# Substitutions in an antibody Fv against a DUF91 domain-containing protein

The starting design is an antibody Fv that sits mainly against the N-terminal segment of its target, a DUF91 domain-containing protein. All structures and binding outcomes here are computed predictions, not measurements.

Target sequence: MSPGKFNYEERHKYPHLIGEDTAVWTRFISKFPDKFDTVDYDVKVGSGSNTESIPDQSSKNYWALLTKKRIDVIAHKNSFVTIIEVKKRASLFTLGQILGYRFLYLREHPELHMVKTLIVCESISQDDRDVLSHHGIDFLIA

Starting design: VH: QITLKESGPTLVKPTQTLTLTCTVSGFSLSFKGLNWIRQPPGKALEWLGVILVKGLTYYNAAFMSRLTITKDNSKNQVVLTMNNMDPVDTATYYCARSNGFSSYYTFAYWGQGTLVTVSS VL: DIQMTQSPSSLSASVGDRVTITCKASQDIDDDLAWYQQKPGKAPKLLIYDATTLETGVPDRFSGSGYGTDFTFTISSLQPEDIATYFCQQGDNIPLTFGQGTKLEIK

Modelled complex:
Amino acid sequence: MSPGKFNYEERHKYPHLIGEDTAVWTRFISKFPDKFDTVDYDVKVGSGSNTESIPDQSSKNYWALLTKKRIDVIAHKNSFVTIIEVKKRASLFTLGQILGYRFLYLREHPELHMVKTLIVCESISQDDRDVLSHHGIDFLIA
Amino acid sequence: QITLKESGPTLVKPTQTLTLTCTVSGFSLSFKGLNWIRQPPGKALEWLGVILVKGLTYYNAAFMSRLTITKDNSKNQVVLTMNNMDPVDTATYYCARSNGFSSYYTFAYWGQGTLVTVSS
Amino acid sequence: DIQMTQSPSSLSASVGDRVTITCKASQDIDDDLAWYQQKPGKAPKLLIYDATTLETGVPDRFSGSGYGTDFTFTISSLQPEDIATYFCQQGDNIPLTFGQGTKLEIK
Repeated sequence: MSPGKFNYEERHKYPHLIGEDTAVWTRFISKFPDKFDTVDYDVKVGSGSNTESIPDQSSKNYWALLTKKRIDVIAHKNSFVTIIEVKKRASLFTLGQILGYRFLYLREHPELHMVKTLIVCESISQDDRDVLSHHGIDFLIA
Repeated sequence: QITLKESGPTLVKPTQTLTLTCTVSGFSLSFKGLNWIRQPPGKALEWLGVILVKGLTYYNAAFMSRLTITKDNSKNQVVLTMNNMDPVDTATYYCARSNGFSSYYTFAYWGQGTLVTVSS
Repeated sequence: DIQMTQSPSSLSASVGDRVTITCKASQDIDDDLAWYQQKPGKAPKLLIYDATTLETGVPDRFSGSGYGTDFTFTISSLQPEDIATYFCQQGDNIPLTFGQGTKLEIK
């Protein structure tokens, strides 16, 4: 298994994390500095949109790229891989994202037996916490 | 000023162990990982492996059985050890580091390289 | 392993010419592609990373484009000091792999 392309460390900015999500992720790293070793940011999964009507292969490739699903963070520790979504305020939409990402990521990485999932957020309602627990999805407050 | 310099023997006999040291300055190995890369004469570069900031190592599977990378942060040194050298291992050996803006896997800083000849 | 195939293997051009070198990856590597210049007896010099981003201090006559599997390196107006071998390198997955190089000569 390849390591992540970046150190797990505080940075001024992270690829494709923006606004308040950047602050949440920075606080998470500060709180849990040894939780992961390396990370990837903005990991594309899935096929993207249908490009059948696009005649040029370079344009096809570019359009498929722009329309793929995008995972905020893939984190690596030892042999374990964790899919992470970073939100100021997590919700059932975040649950849908991480379940979809896990499915797509595992489909594209058949060498992996399993992947962990984690929602990193500043806040999440009690009802949404109960739903996450029912689906076996972990969260941590930062 | 960031510098990297490879040192060690330039001639090694077949079956012997090669030990090369990369000495760095202008940055700390506590904050940047270091890669080893070699170039056989007239051929493409081959990535050998990396040691990351916390000491975790990853190796090219083709060399993994005989390759070890270690470091000493206080001495600013990374050491490559390669067992059972063969004439096909004749190459210029480089240590290299990323810039501060890209992933670990783009090499902005290189040592000058050291040619290691493996011959009887 | 991800194979990097460059084309052409050698190229001869005149000062002021536009030079184009291509690199094809055997699988999707997103934009994790770097371009290097290497002069005889010297270590490689990073010119472009993340497929399109110019390394600090590199003249803007050098550029890169591409995403996925097909990448292009361009020198907009060749200068005498650009005589070198140029090669690509993927940074998406270990082992990191390099193209075989394109030797650029001045006519």

Binder residues are marked HC (heavy chain) or LC (light chain), and unmarked residues belong to the target. Numbering is sequential along each chain.

Target Lys5, on a strand, forms salt bridges with LC Asp32 and LC Asp92 and lies against HC Ser103 and HC Tyr105. HC Tyr104 pairs with its backbone and hydrogen-bonds to Asn7. In the preceding loop, Ser2 hydrogen-bonds to LC Asn93 and LC Ile94, while Pro3 meets LC Ile94 and HC Tyr58. Elsewhere, HC Lys54 engages Pro33 and Asp34, HC Leu56 rests on Asp37, and the framework residue LC Tyr67 touches Leu65 in a helix.

## LC I94H

All told, the LC I94H variant is predicted to bind more weakly than the starting design, which remains the baseline. In CDR-L3, LC Ile94 lies against Ser2 and Pro3 and hydrogen-bonds to Ser2 through its backbone. The histidine cannot be placed reliably, but its polar ring may suit the proline less well.

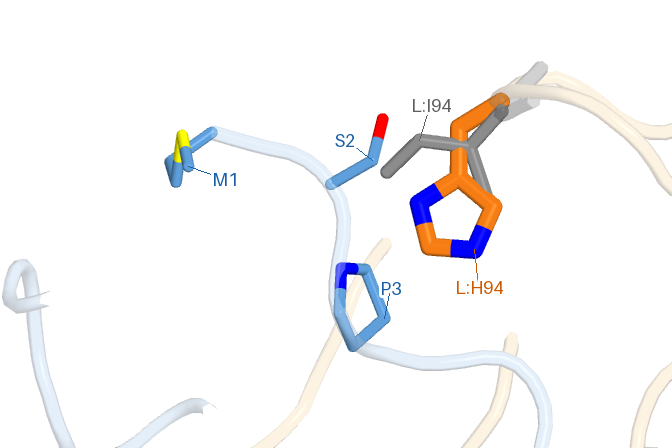
LC I94H beside target Met1, Ser2 and Pro3, with the old side chain gray, the new one orange and target residues blue. These views use one predicted model apiece and draw its polar contacts as dashes; the text counts only contacts that most of the models share.

## LC G91N

LC G91N makes the Fv bind worse in the model and is dropped. LC Gly91, also in CDR-L3, only grazes Lys5. An added side chain could crowd the site or strain the loop, though the new geometry is uncertain.

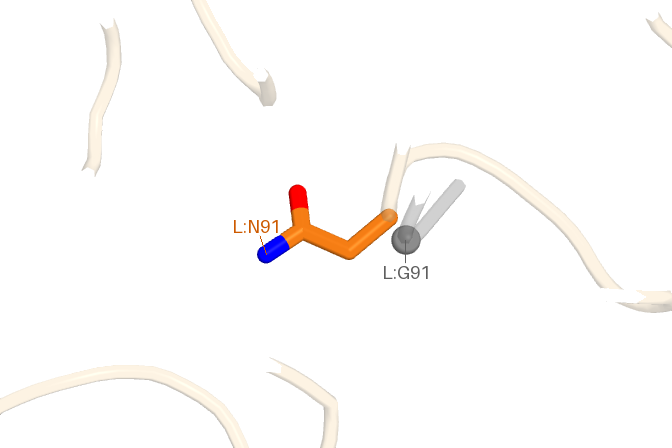
LC G91N, with no target residue near enough to be drawn.

## HC V53N/LC I94K

Predicted affinity for HC V53N/LC I94K is compromised, so the baseline stands. HC Val53 in CDR-H2 scarcely reaches Asn7, whereas LC Ile94 covers Ser2 and Pro3. Both substitutions trade a hydrophobic side chain for a polar or charged one. Their new contacts are unresolved, and either could be responsible.

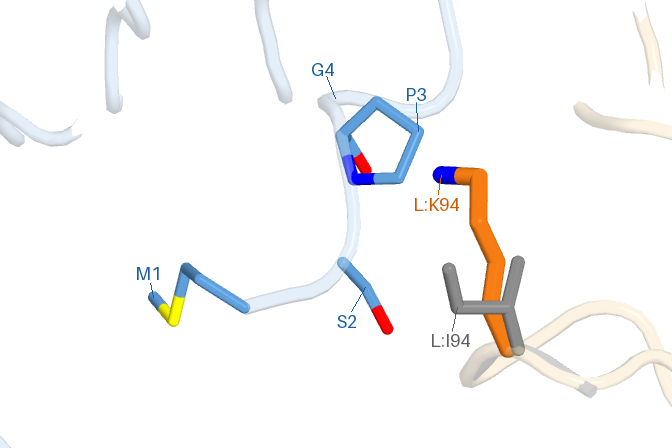
LC I94K overlaid on the earlier design's pose, near target Met1, Ser2, Pro3 and Gly4.

## HC K54V/LC I94Y

For HC K54V/LC I94Y, the predicted outcome is a loss of affinity, and neither is kept. HC Lys54 in CDR-H2 forms a salt bridge with Asp34 and a hydrogen bond to the Pro33 backbone, which a valine side chain cannot do. Tyrosine adds bulk where LC Ile94 meets Pro3. No dependable structure emerges, and the two effects cannot be separated.

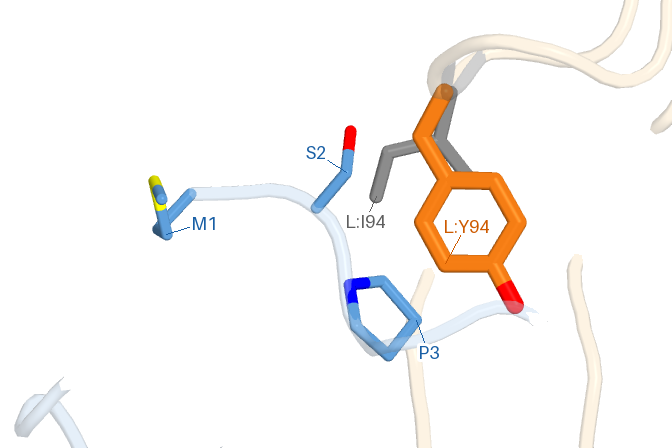
LC I94Y overlaid on the earlier design's pose, near target Met1, Ser2 and Pro3.

## LC D32G

The computed verdict on LC D32G is reduced binding, so the aspartate stays. From CDR-L1, it lies against Lys5 and pairs with its positive charge. The variant's arrangement is uncertain, but glycine has no carboxylate, making the lost salt bridge a likely cause.

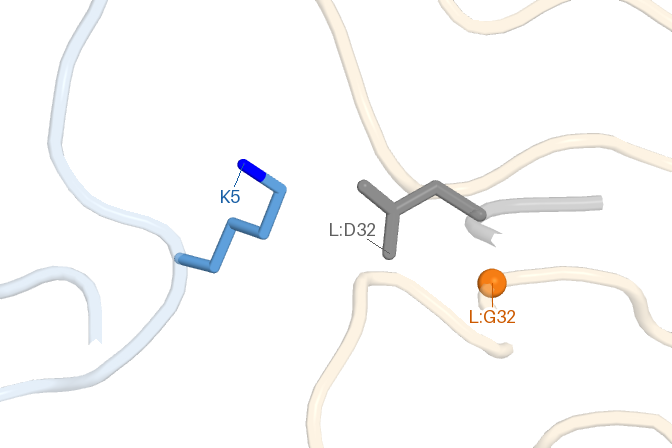
LC D32G beside target Lys5.

## HC Y58L

As a result of HC Y58L, predicted affinity decreases, and the baseline is unchanged. HC Tyr58 in CDR-H2 rests against Pro3, and aromatic faces generally pair well with proline rings. Leucine, whose placement is unclear, is hydrophobic but offers no such face.

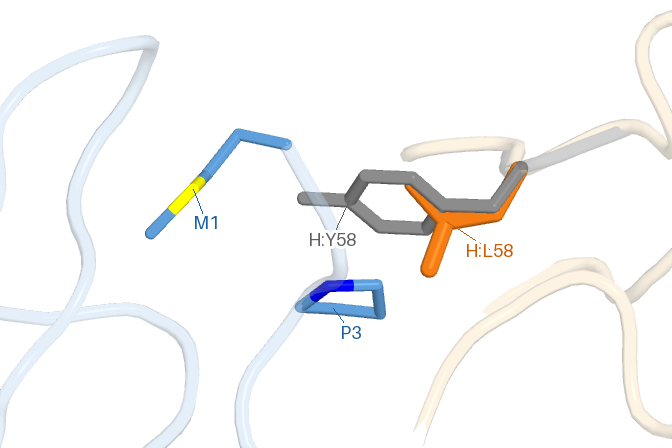
HC Y58L overlaid on the earlier design's pose, near target Met1 and Pro3.

## HC K54N

Overall, the HC K54N variant is expected to bind more weakly and is set aside. This step changes the lysine alone, though it yields no reliable structure. Asparagine can donate hydrogen bonds, but being shorter and neutral, it probably cannot replace the links to the loop at Pro33 and Asp34.

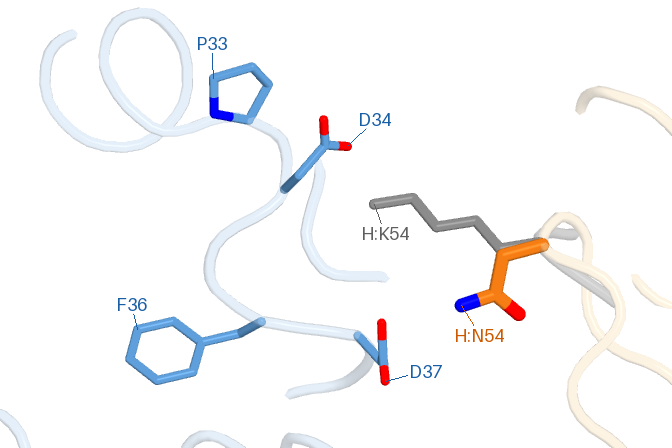
HC K54N overlaid on the earlier design's pose, near target Pro33, Asp34, Phe36 and Asp37.

## HC Y58V

HC Y58V makes modelled binding worse, and the tyrosine is retained. Valine's contacts are undetermined, but it has less reach toward Pro3. Together with the leucine result, this suggests that hydrophobicity alone is insufficient here.

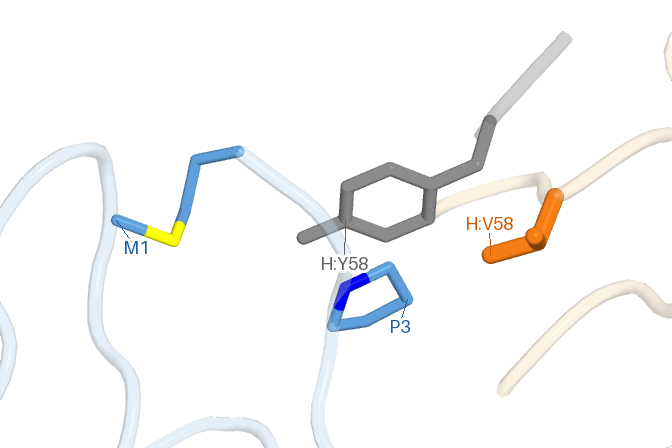
HC Y58V beside target Met1 and Pro3.

## HC L56R/LC I94H

Computed affinity for HC L56R/LC I94H is compromised, and the pair is discarded. HC Leu56 in CDR-H2 lies against Asp37, with which arginine could in principle form a salt bridge, but no trustworthy structure shows one. LC I94H, which removes the isoleucine beside Pro3, is already unfavorable alone, so the arginine's own effect is unknown.

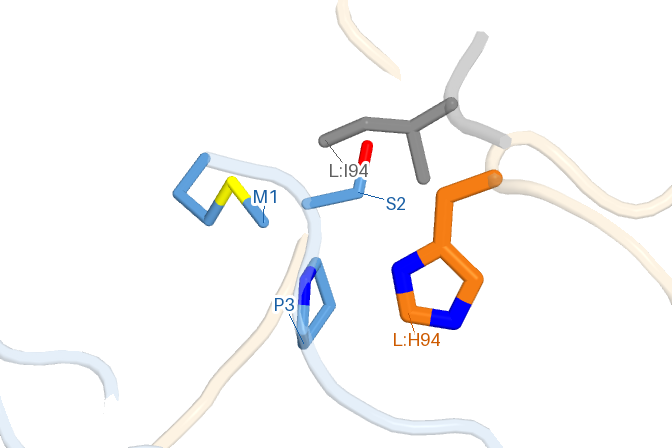
LC I94H beside target Met1, Ser2 and Pro3.

## HC V53I

For HC V53I, the predicted outcome is a gain of affinity, and this variant becomes the baseline. Where valine only brushes Asn7, isoleucine packs against it, its extra carbon plausibly filling a gap. Contacts in CDR-H3 shift too. HC Tyr104 gives up its hydrogen bond to Asn7, gains one to the Gly4 backbone and settles against Lys5, while HC Ser103 now meets Phe6.

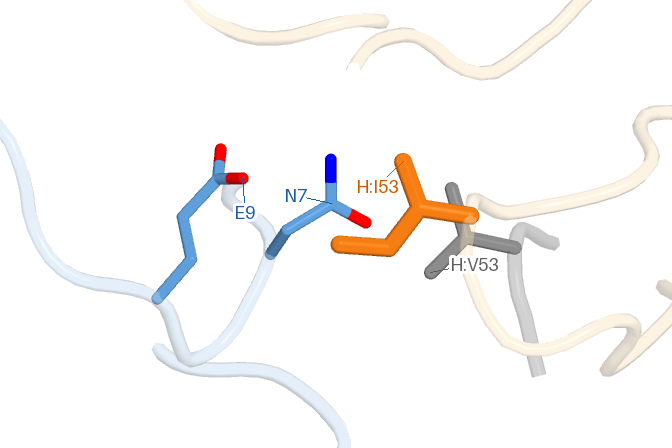
HC V53I beside target Asn7 and Glu9.

## HC L52G/F101Y

The verdict on HC L52G/F101Y is sharply reduced predicted binding, so the HC V53I baseline stands. HC Leu52 in CDR-H2 makes only marginal contact with Asn7 and Thr38, as HC Phe101 in CDR-H3 does with Arg11. These contacts do not explain so large a loss, and the new ones are unresolved. Glycine might loosen CDR-H2, but neither substitution is tested alone.

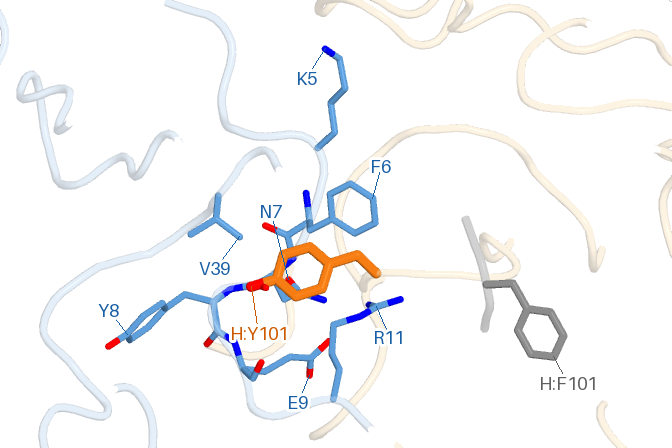
HC F101Y overlaid on the earlier design's pose, near target Lys5 through Glu9, Arg11 and Val39.

## HC S103E/Y104D

With HC S103E/Y104D, predicted affinity decreases steeply, and both are dropped. In the baseline, these CDR-H3 residues lie along Lys5 and Phe6, with HC Tyr104 hydrogen-bonded to the backbones of Gly4 and Lys5. Acids might seem suited to a lysine, but losing the ring and burying two charges could outweigh any attraction. The variant cannot be positioned well enough to confirm this.

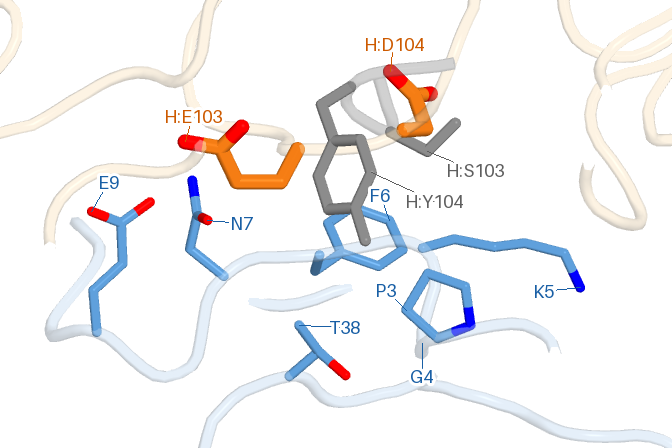
HC S103E/Y104D overlaid on the earlier design's pose, near target Pro3 through Asn7, Glu9 and Thr38.

## HC Y105R

All told, the HC Y105R variant is predicted to bind far more strongly, and the substitution joins HC V53I in the baseline. Like the tyrosine, this CDR-H3 arginine lies against Lys5, but it also hydrogen-bonds to the Pro3 backbone. Its long side chain apparently serves both roles, with the light-chain aspartates perhaps offsetting its charge. The gain comes even though LC Ile94 loses its hydrogen bond and packing with Ser2.

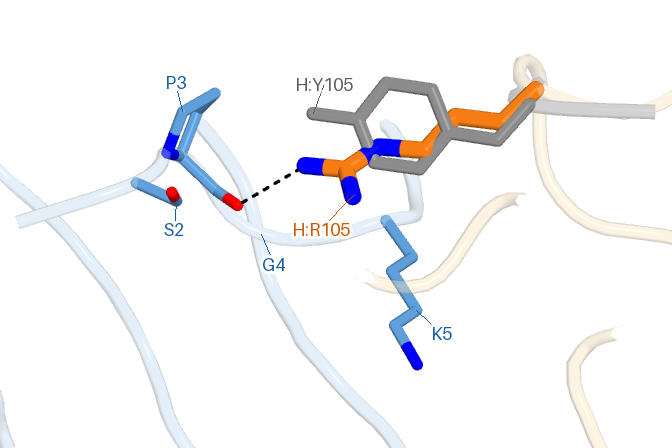
HC Y105R beside target Ser2, Pro3, Gly4 and Lys5.

## HC F31K/G33S

HC F31K/G33S makes the Fv bind better in the model, and both CDR-H1 substitutions are kept. HC Gly33 hardly reaches Asn7, whereas serine hydrogen-bonds to it. HC position 31 only skims Glu9 with either side chain, and LC Asn93 loses its hydrogen bond to Ser2. The serine's new bond is a plausible contributor, but this step does not isolate it.

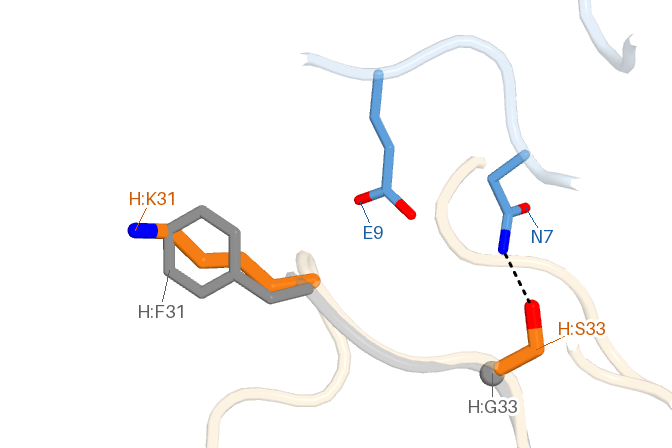
HC F31K/G33S beside target Asn7 and Glu9.

## HC F31K/G33S/V53I/Y105R and the target's preferences

The highest-ranked design carries HC F31K/G33S/V53I/Y105R and is predicted to bind far more strongly than the start.

Final design: VH: QITLKESGPTLVKPTQTLTLTCTVSGFSLSKKSLNWIRQPPGKALEWLGVILIKGLTYYNAAFMSRLTITKDNSKNQVVLTMNNMDPVDTATYYCARSNGFSSYRTFAYWGQGTLVTVSS VL: DIQMTQSPSSLSASVGDRVTITCKASQDIDDDLAWYQQKPGKAPKLLIYDATTLETGVPDRFSGSGYGTDFTFTISSLQPEDIATYFCQQGDNIPLTFGQGTKLEIK

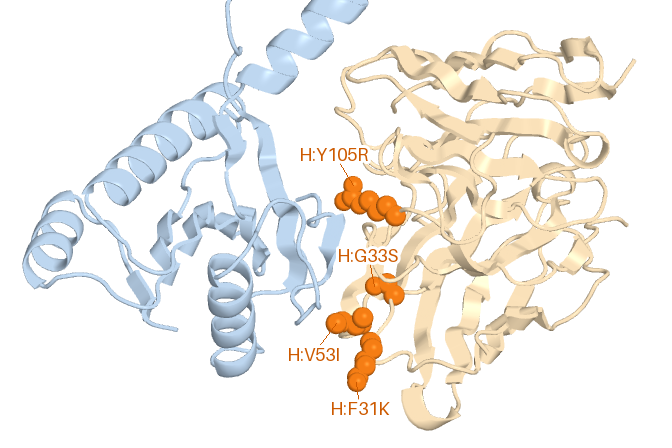
The whole final complex, with the target pale blue, the binder pale orange and side chains that differ from the start as orange spheres.

In this confidently modelled interface, HC Ile53 lies against both Asn7 and Glu9, and the backbones of HC Gly100 and HC Phe101 hydrogen-bond to Arg11.

The predictions favor a binder that follows the target closely from Pro3 to Asn7. Around Lys5, this means acids at LC 32 and LC 92, a small serine at HC 103, tyrosine at HC 104, and an arginine at HC 105 that reaches the target backbone. Pro3 is best served by an aromatic ring at HC 58 and isoleucine at LC 94, and Asp34 by lysine at HC 54. Asn7 suits isoleucine at HC 53 and possibly serine at HC 33, which is tested only alongside lysine at HC 31.

The hydrogen bonds to Ser2 appear expendable. The predictions disfavor removing the charge at LC 32 or HC 54, leucine or valine at HC 58, histidine at LC 94 and asparagine at LC 91. They weigh most heavily against paired acids at HC 103 and HC 104 and against the HC L52G/F101Y combination.